Target, an ATP-cone domain-containing protein (possibly a single domain of it): MEQTKYVVKRRNHAHLYDERKVYGSAYAACYVVMLNHRACEKIANKVTKNITTLVHKKKTISSTEIFHHVIRELKKHNKNAAFMYETHRDIA

Starting binder, a 124-residue nanobody: QVQLVESGGGLVQAGGSLRLSCAASERTDSIKVMGWFRQAPGKEREFVAAIRWSDGRTDYADSVKGRFTISRDNNKNTISLQMNSLKPEDTAVYYCAAKFPGRDGYFGGFKMHWGQGTQVTVSS

Folding the sequences together gives this model.
């Protein structure tokens, strides 16, 4: 198991997809809006599963695409967490 | 490093209004979000409102929508929370918070800075 999918960042640098980064940032967004530990885990797991499924269907995917999909998935669970996640990085 | 200083707390009668302010002690060019949280006695801290620095979009907890308004002051590193139609249930310590950029990648953890809090007490 070396590479399964690539994430293309700005300036065309590629990195291996790491679902733990999706989990960590989704968890952090939920935590910042004061959801309890159980809710944070539940939401982060669901978001991660859905995003990982999406990534596995594509040969490559941009980090911007992942970002937008995570926002969409978080909105299904908690709009305040999605708002906090949206502010995580600059998207021009 | 960055310090957040809240002001404007106090005692107010139910139905009344109060305006909180929070000033950041350092430049805010790296701040992404500022906002307000509150903690009532015996309860967990909860999100109240936030404003995104880049575009001024706001977000509110359902319990305060329509009654509270977060804003940023023009040309300053300051946010305000206008609290109208206050209820005894709004009694809490209100904390200002600021979120800075995460790490590169898919978004590492958030770095949050907190103020010391200001007491708001709403009497019946």

The site is mostly helical. It includes the target's K21 to V33, S63 to F67 and K79 to H88, along with nearby strand and loop residues such as V7, Y17, D18, M34, R89 and D90. In the starting design, CDR3 lies across the first two stretches and reaches H88, CDR2 faces N80 to T87, and framework side chains cover the target's V32 to M34. Numbering runs sequentially along each chain and follows no antibody scheme. All structures and binding outcomes here are computed, not measured.

The K99->S mutant is predicted to gain affinity over the starting design. In CDR3, the binder's lysine only rests against target H88, whereas serine keeps that contact and adds a hydrogen bond. A short hydroxyl side chain probably suits the histidine better than a long, charged one. The binder's K32 also reaches H88, and this mutant becomes the current lead.

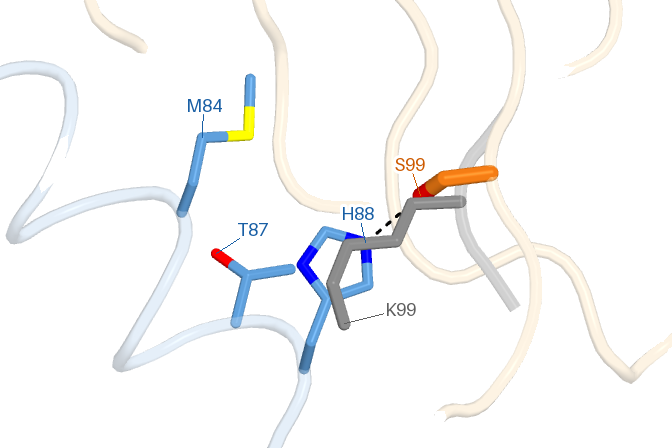
K99->S beside target M84, T87 and H88, with the old side chain in gray, the new one in orange and target residues in blue. Throughout, dashed lines are the polar contacts of just the one model drawn; the text counts only contacts that most of the models share.

P101->G/G108->V is predicted to strengthen binding. CDR3 position 101 has no stable contact with either residue. G108 only grazes target S25, while valine makes a backbone hydrogen bond to it and sits against target Y85 and T87. Binder D104 gains a salt bridge to target R10, though S99 loses its hydrogen bond. Valine is the more visible contributor, but glycine may help the loop rearrange, and the two are not separated. Both carry forward in the current lead.

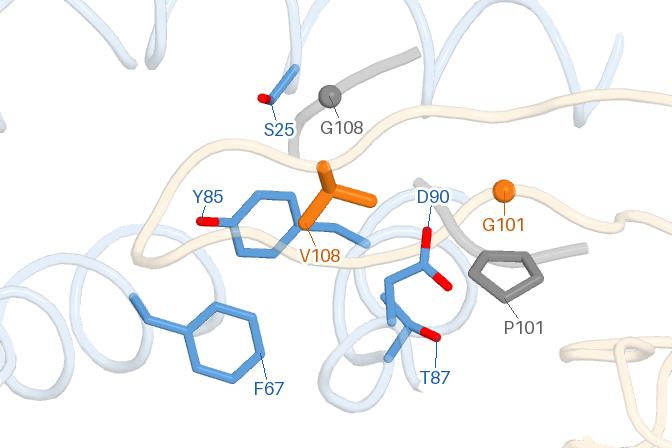
G108->V and P101->G with target S25, F67, Y85, T87 and D90.

With F107->Y, modelled affinity stays about where it was. In the current lead this CDR3 ring lies against target K21, and tyrosine does the same. Its hydroxyl finds no steady partner, and the substitution is not kept.

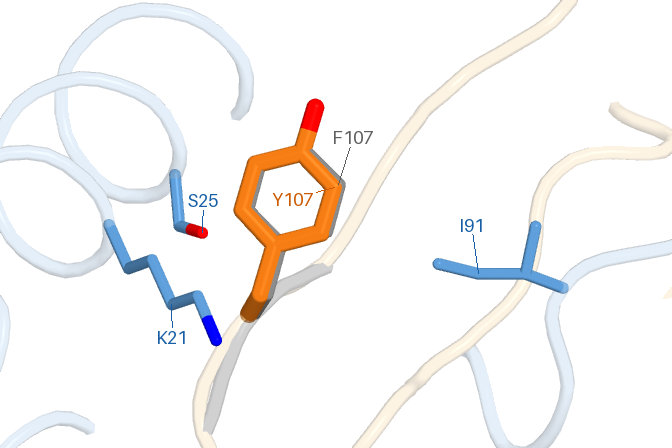
F107->Y with target K21, S25 and I91.

For S54->Y/G105->L, the computed strength of binding persists. In CDR2, tyrosine trades the serine's hydrogen bond to target H88 for contact with T87 and R89. In CDR3, G105 skims target R10, S63 and F67, while leucine settles against H15 and S63. The gains and losses may cancel, and the current lead stands.

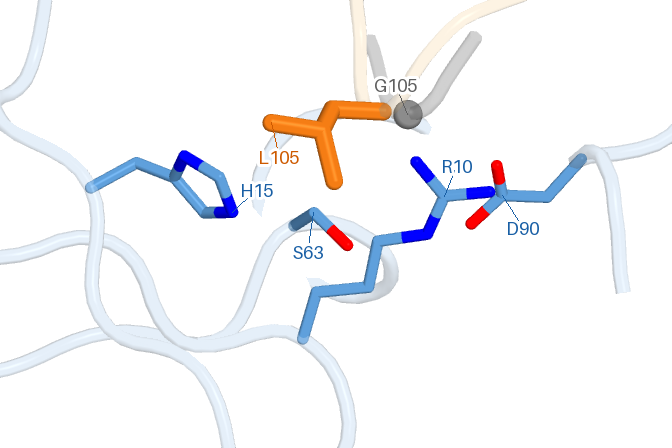
G105->L with target R10, H15, S63 and D90.

Set against the current lead, R103->Y is essentially indistinguishable in predicted binding. The CDR3 arginine touches target F67 and shares a backbone hydrogen bond with D90. Tyrosine gives up both and leans on target R89 and I91, apparently an even exchange. It is not adopted.

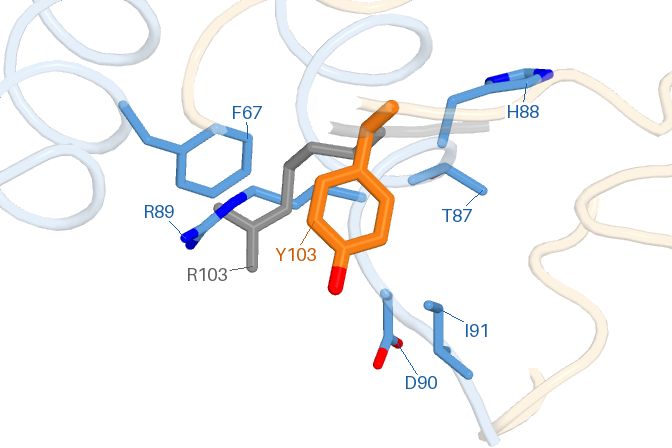
R103->Y with target F67, T87, H88, R89, D90 and I91.

The R52->Y mutant is expected to keep the affinity of the current lead, which stays in place. This CDR2 arginine forms a salt bridge with target E86 and hydrogen bonds to the backbone of F83 and E86. Tyrosine merely contacts target T87. However, binder R57 takes over the salt bridge, which may cushion the loss.

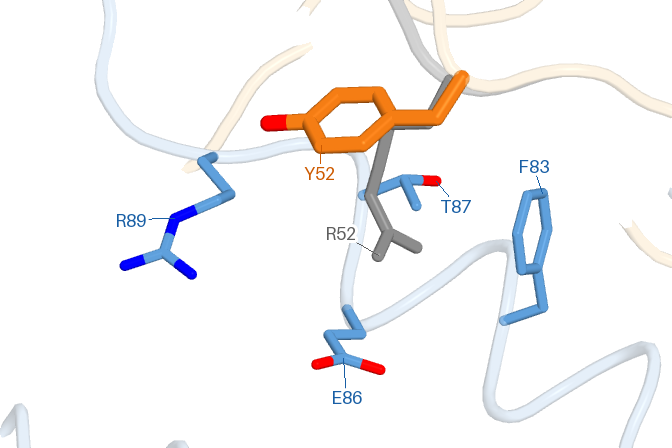
R52->Y with target F83, E86, T87 and R89.

S54->Y/D59->W is predicted to weaken binding greatly and is discarded. Y54 loses the serine's hydrogen bond to target H88 and hardly reaches T87. At CDR2 position 59, tryptophan keeps contact with target F83 but loses the aspartate's hydrogen bond to N80. The binder's Y60 loses its backbone bond to N80 too, and framework F47 comes away from target V33 and M84. Since S54->Y is tolerated alongside G105->L, the tryptophan is the likelier cause.

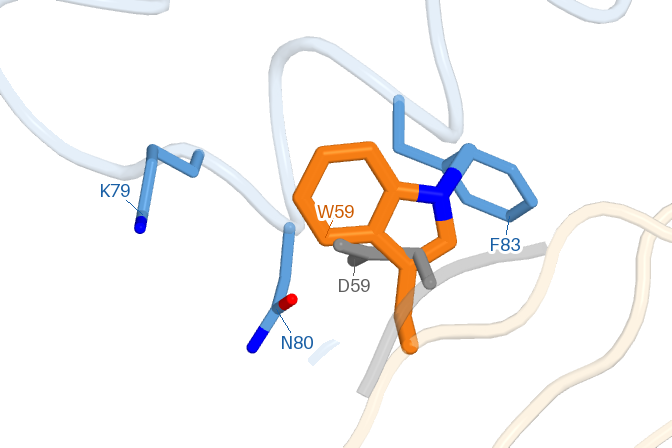
D59->W with target K79, N80 and F83.

With D104->E, predicted affinity holds roughly steady. The longer CDR3 side chain keeps its charge but loses the salt bridge to target R10, only brushing K9 and D90. That bridge therefore seems dispensable, although new contacts between binder R52 and target T87 may compensate. The current lead retains aspartate.

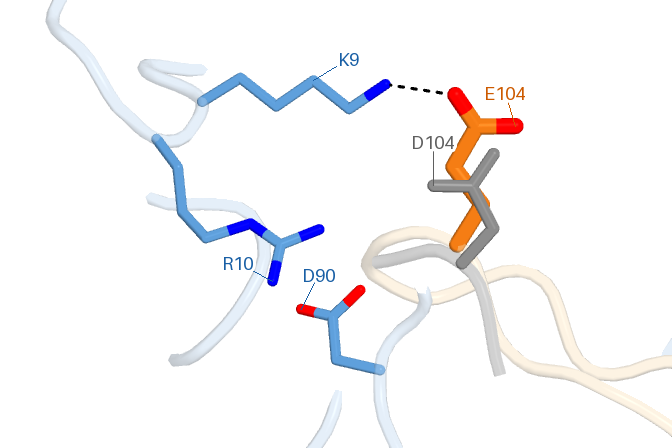
D104->E with target K9, R10 and D90.

For D59->L, the modelled strength of binding shrinks sharply, and the mutant is dropped. Leucine still touches target N80 and F83, but its side chain cannot hydrogen bond. As with tryptophan, binder Y60 loses its bond to N80 and F47 lifts off target V33 and M84. This single substitution suggests that the aspartate's polar contact holds the neighbouring framework against the target, a job that hydrophobic contact does not replace.

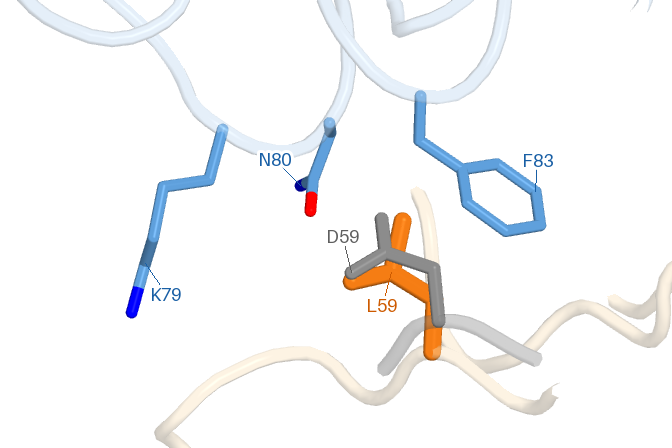
D59->L with target K79, N80 and F83.

Compared with the current lead, T58->I/R103->N/G105->W/F110->L is far inferior in computed binding and is set aside. CDR2 position 58 has only a faint contact with target F83 either way. N103 touches target D90 without the former backbone bond, and W105 reaches target V22. L110 keeps target V32 and adds H88 but leaves A28, A29 and M84. The pose shifts, and binder Y106 loses target Y17, D18 and V22. The bulky tryptophan may be displacing Y106, but no substitution can be singled out.

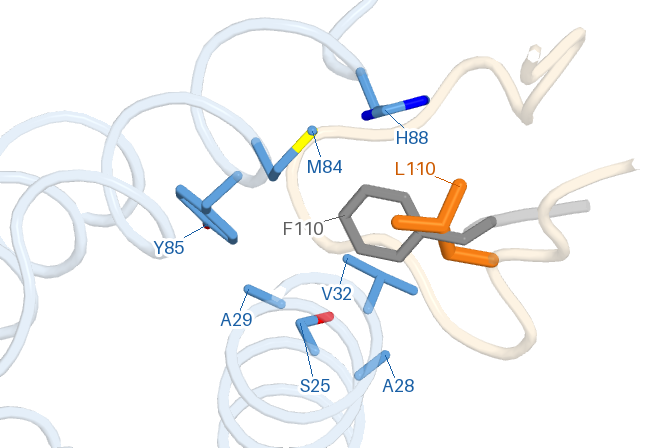
F110->L with target S25, A28, A29, V32, M84, Y85 and H88.

The A50->V/R52->I mutant is predicted to lose affinity and is not carried forward. In CDR2, valine extends the alanine's contact with target F83 to M84. Isoleucine touches target F83 and T87 but has none of the arginine's polar bonds. Unlike with R52->Y, binder R57 forms no replacement bridge to target E86, and binder D59 also loses some contact with N80. Either the unpaired glutamate or crowding by valine could be responsible.

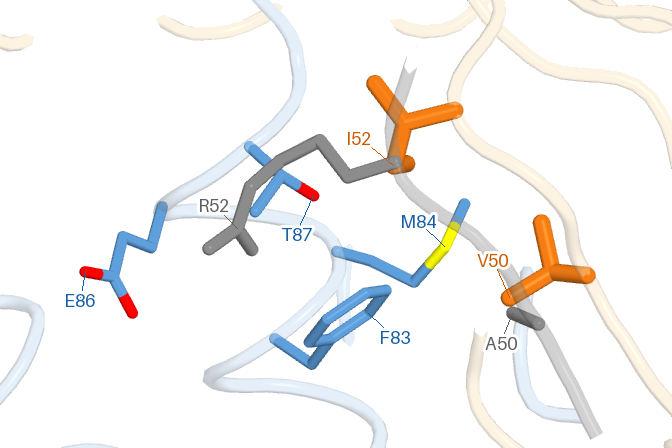
R52->I and A50->V with target F83, M84, E86 and T87.

S54->T/F107->E is predicted to leave binding about unchanged. Threonine loses the serine's hold on target H88, while binder S99 regains its hydrogen bond there. Glutamate lies against target K21 as phenylalanine does, without forming a salt bridge despite the opposite charges. Position 107 appears not to need a ring, and the current lead remains.

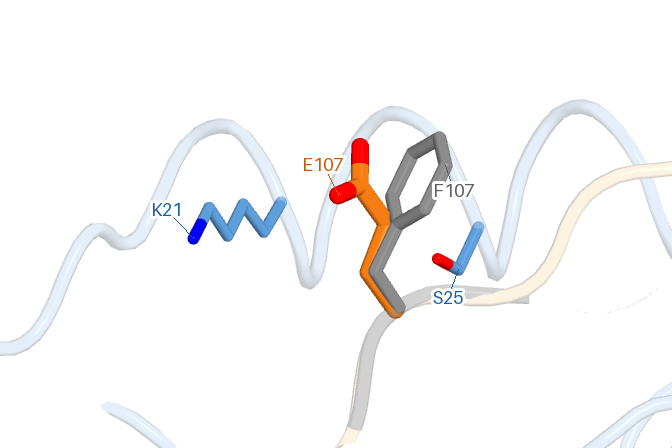
F107->E with target K21 and S25.

With Y106->I, computed affinity stays about the same. The CDR3 tyrosine nestles among target Y17, K21, V22, S63, I66 and F67, with hydrogen bonds to the D18 backbone and, from its own backbone, to Y85. Isoleucine makes no lasting contact, and the pose shifts. Binder R52 and S99 gain hydrogen bonds to target T87 and H88, but the contacts do not really explain why so large a loss costs so little. The current lead keeps tyrosine.

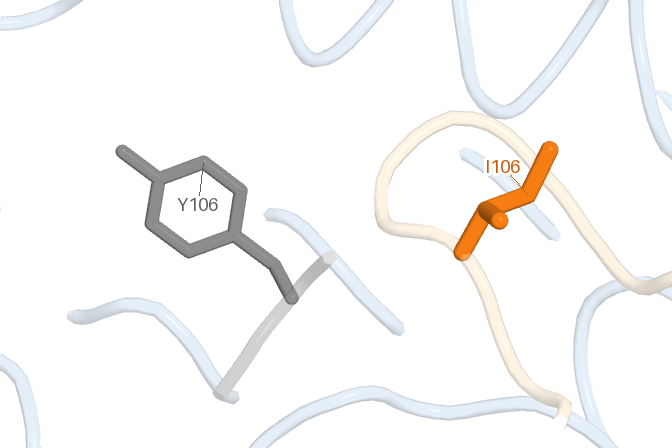
Y106->I, with the old binder laid onto the new pose and no target residue close enough to draw.

For R52->K/R103->Y/Y106->L/V108->N, the predicted strength of binding shrinks. K52 touches target F83 and T87 but leaves the E86 bridge to binder R57. Y103 has no stable partner, and L106 only glances off target G24. N108 bonds to the backbone of target K21 in place of the valine's contacts with S25, Y85 and T87. The pose shifts with much of the CDR3 interface undone, which may explain the result. None of these substitutions is kept.

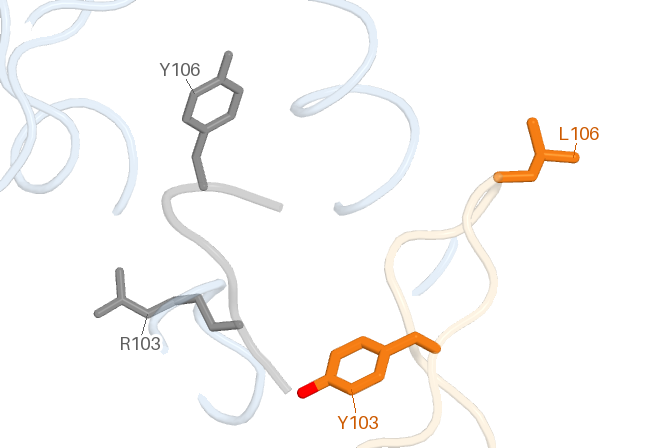
Y106->L and R103->Y, with the old binder laid onto the new pose and no target residue near enough to show.

Measured against the current lead only in the model, R52->K/W53->L/D104->G/V108->G binds far more weakly and is dropped. K52 contacts just target T87, with binder R57 again bridging to E86. CDR2 position 53 has no steady contact before or after. G104 loses the salt bridge to target R10, and G108 loses the valine's contacts with S25, Y85 and T87. This mutant and the previous one both replace V108, but both also carry K52, so the cause is unresolved.

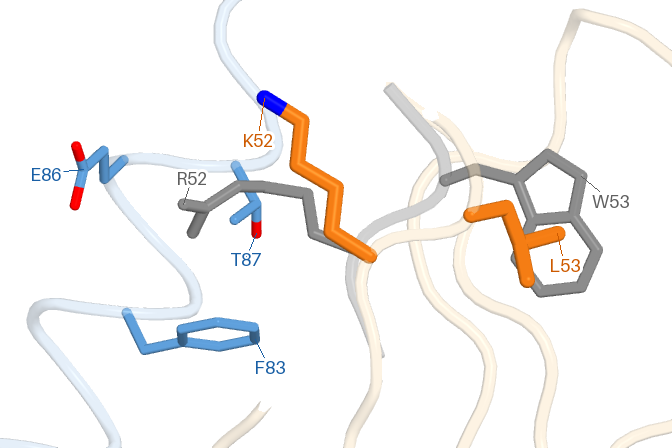
R52->K and W53->L with target F83, E86 and T87.

The D29->M/R103->S/F107->W/F110->I mutant is expected to match the current lead in affinity and does not replace it. CDR1 position 29 stays off the interface. S103 hydrogen bonds to target D90 and touches R89, while W107 keeps the contact with target K21. I110 loses target A28 but retains A29, V32 and M84 and adds H88. It preserves more of this hydrophobic patch than L110 does in its mutant, which may be why it is tolerated.

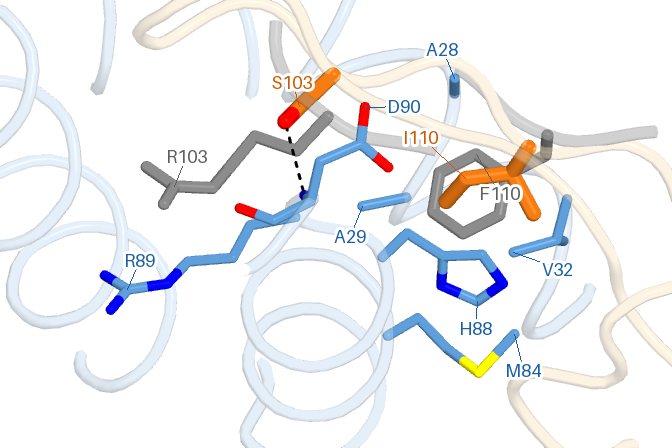
F110->I and R103->S with target A28, A29, V32, M84, H88, R89 and D90.

W53->L/R103->Y/F107->Y/G109->R is predicted to strengthen binding and becomes the current lead. L53, like the tryptophan, makes no steady contact. Y103 exchanges target F67 and D90 for R89, and Y107 stays against target K21. In CDR3, R109 lightly touches target H88, where glycine has no partner. Binder V33 gains contact with H88 and R57 with target F83, while the D104 salt bridge goes. Each tyrosine is neutral alone, so the gain may come from L53, R109 or the combination, and the contacts do not settle which.

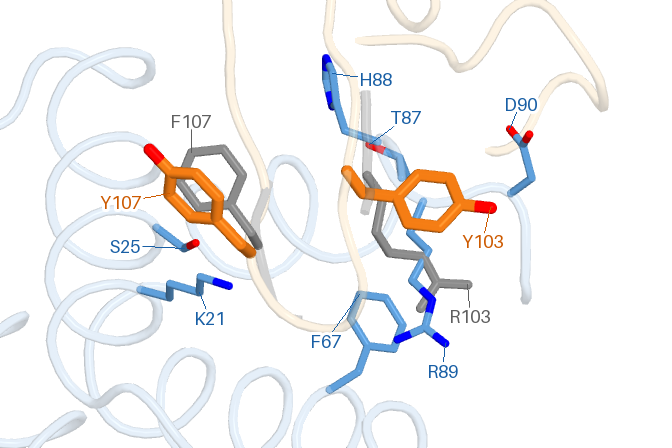
R103->Y and F107->Y with target K21, S25, F67, T87, H88, R89 and D90.

This last mutant is the best design overall, with a confidently modelled interface and far better predicted binding than the start. It carries W53->L/K99->S/P101->G/R103->Y/F107->Y/G108->V/G109->R.

Final sequence: QVQLVESGGGLVQAGGSLRLSCAASERTDSIKVMGWFRQAPGKEREFVAAIRLSDGRTDYADSVKGRFTISRDNNKNTISLQMNSLKPEDTAVYYCAASFGGYDGYYVRFKMHWGQGTQVTVSS

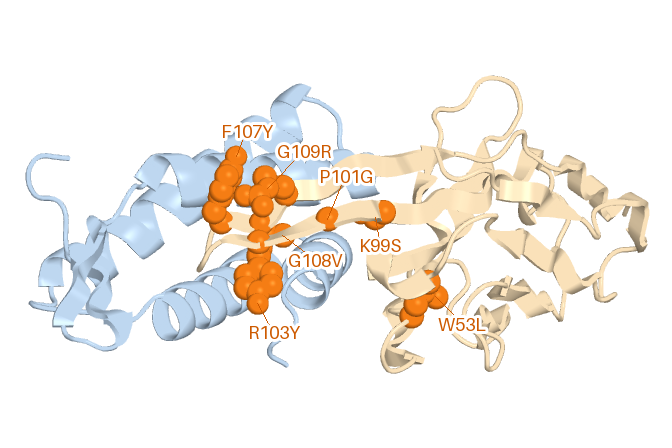
The whole final complex, with the target in pale blue, the binder in pale orange and side chains that differ from the start as orange spheres.

The predictions most clearly favor aspartate at binder position 59. In the final model it hydrogen bonds to target N80 and pairs with K79, supported by binder Y60 and D62. They also favor a small polar serine at 99 beside target H88, and valine at 108, introduced together with G101, against target S25 and Y85. An arginine facing target E86 looks useful, whether R52 or, as in the final design, R57. Binder K32 adds a salt bridge to target D90.

The target's hydrophobic surface around A28, A29, V32 to M34 and M84 is covered by binder F110 and M112 and by framework F37, R45, F47 and W114. Position 110 appears to suit phenylalanine or isoleucine. Y106 fills the pocket around target V22, I66 and F67, although a shifted pose can do without it. Binder positions 54, 103, 104 and 107 accept some variety. Above all, the predictions argue against hydrophobic replacements for D59. More tentatively, they disfavor combinations that remove both R52 and V108, place aliphatic bulk at both 50 and 52, or pair a bulky residue at 105 with a smaller one at 110.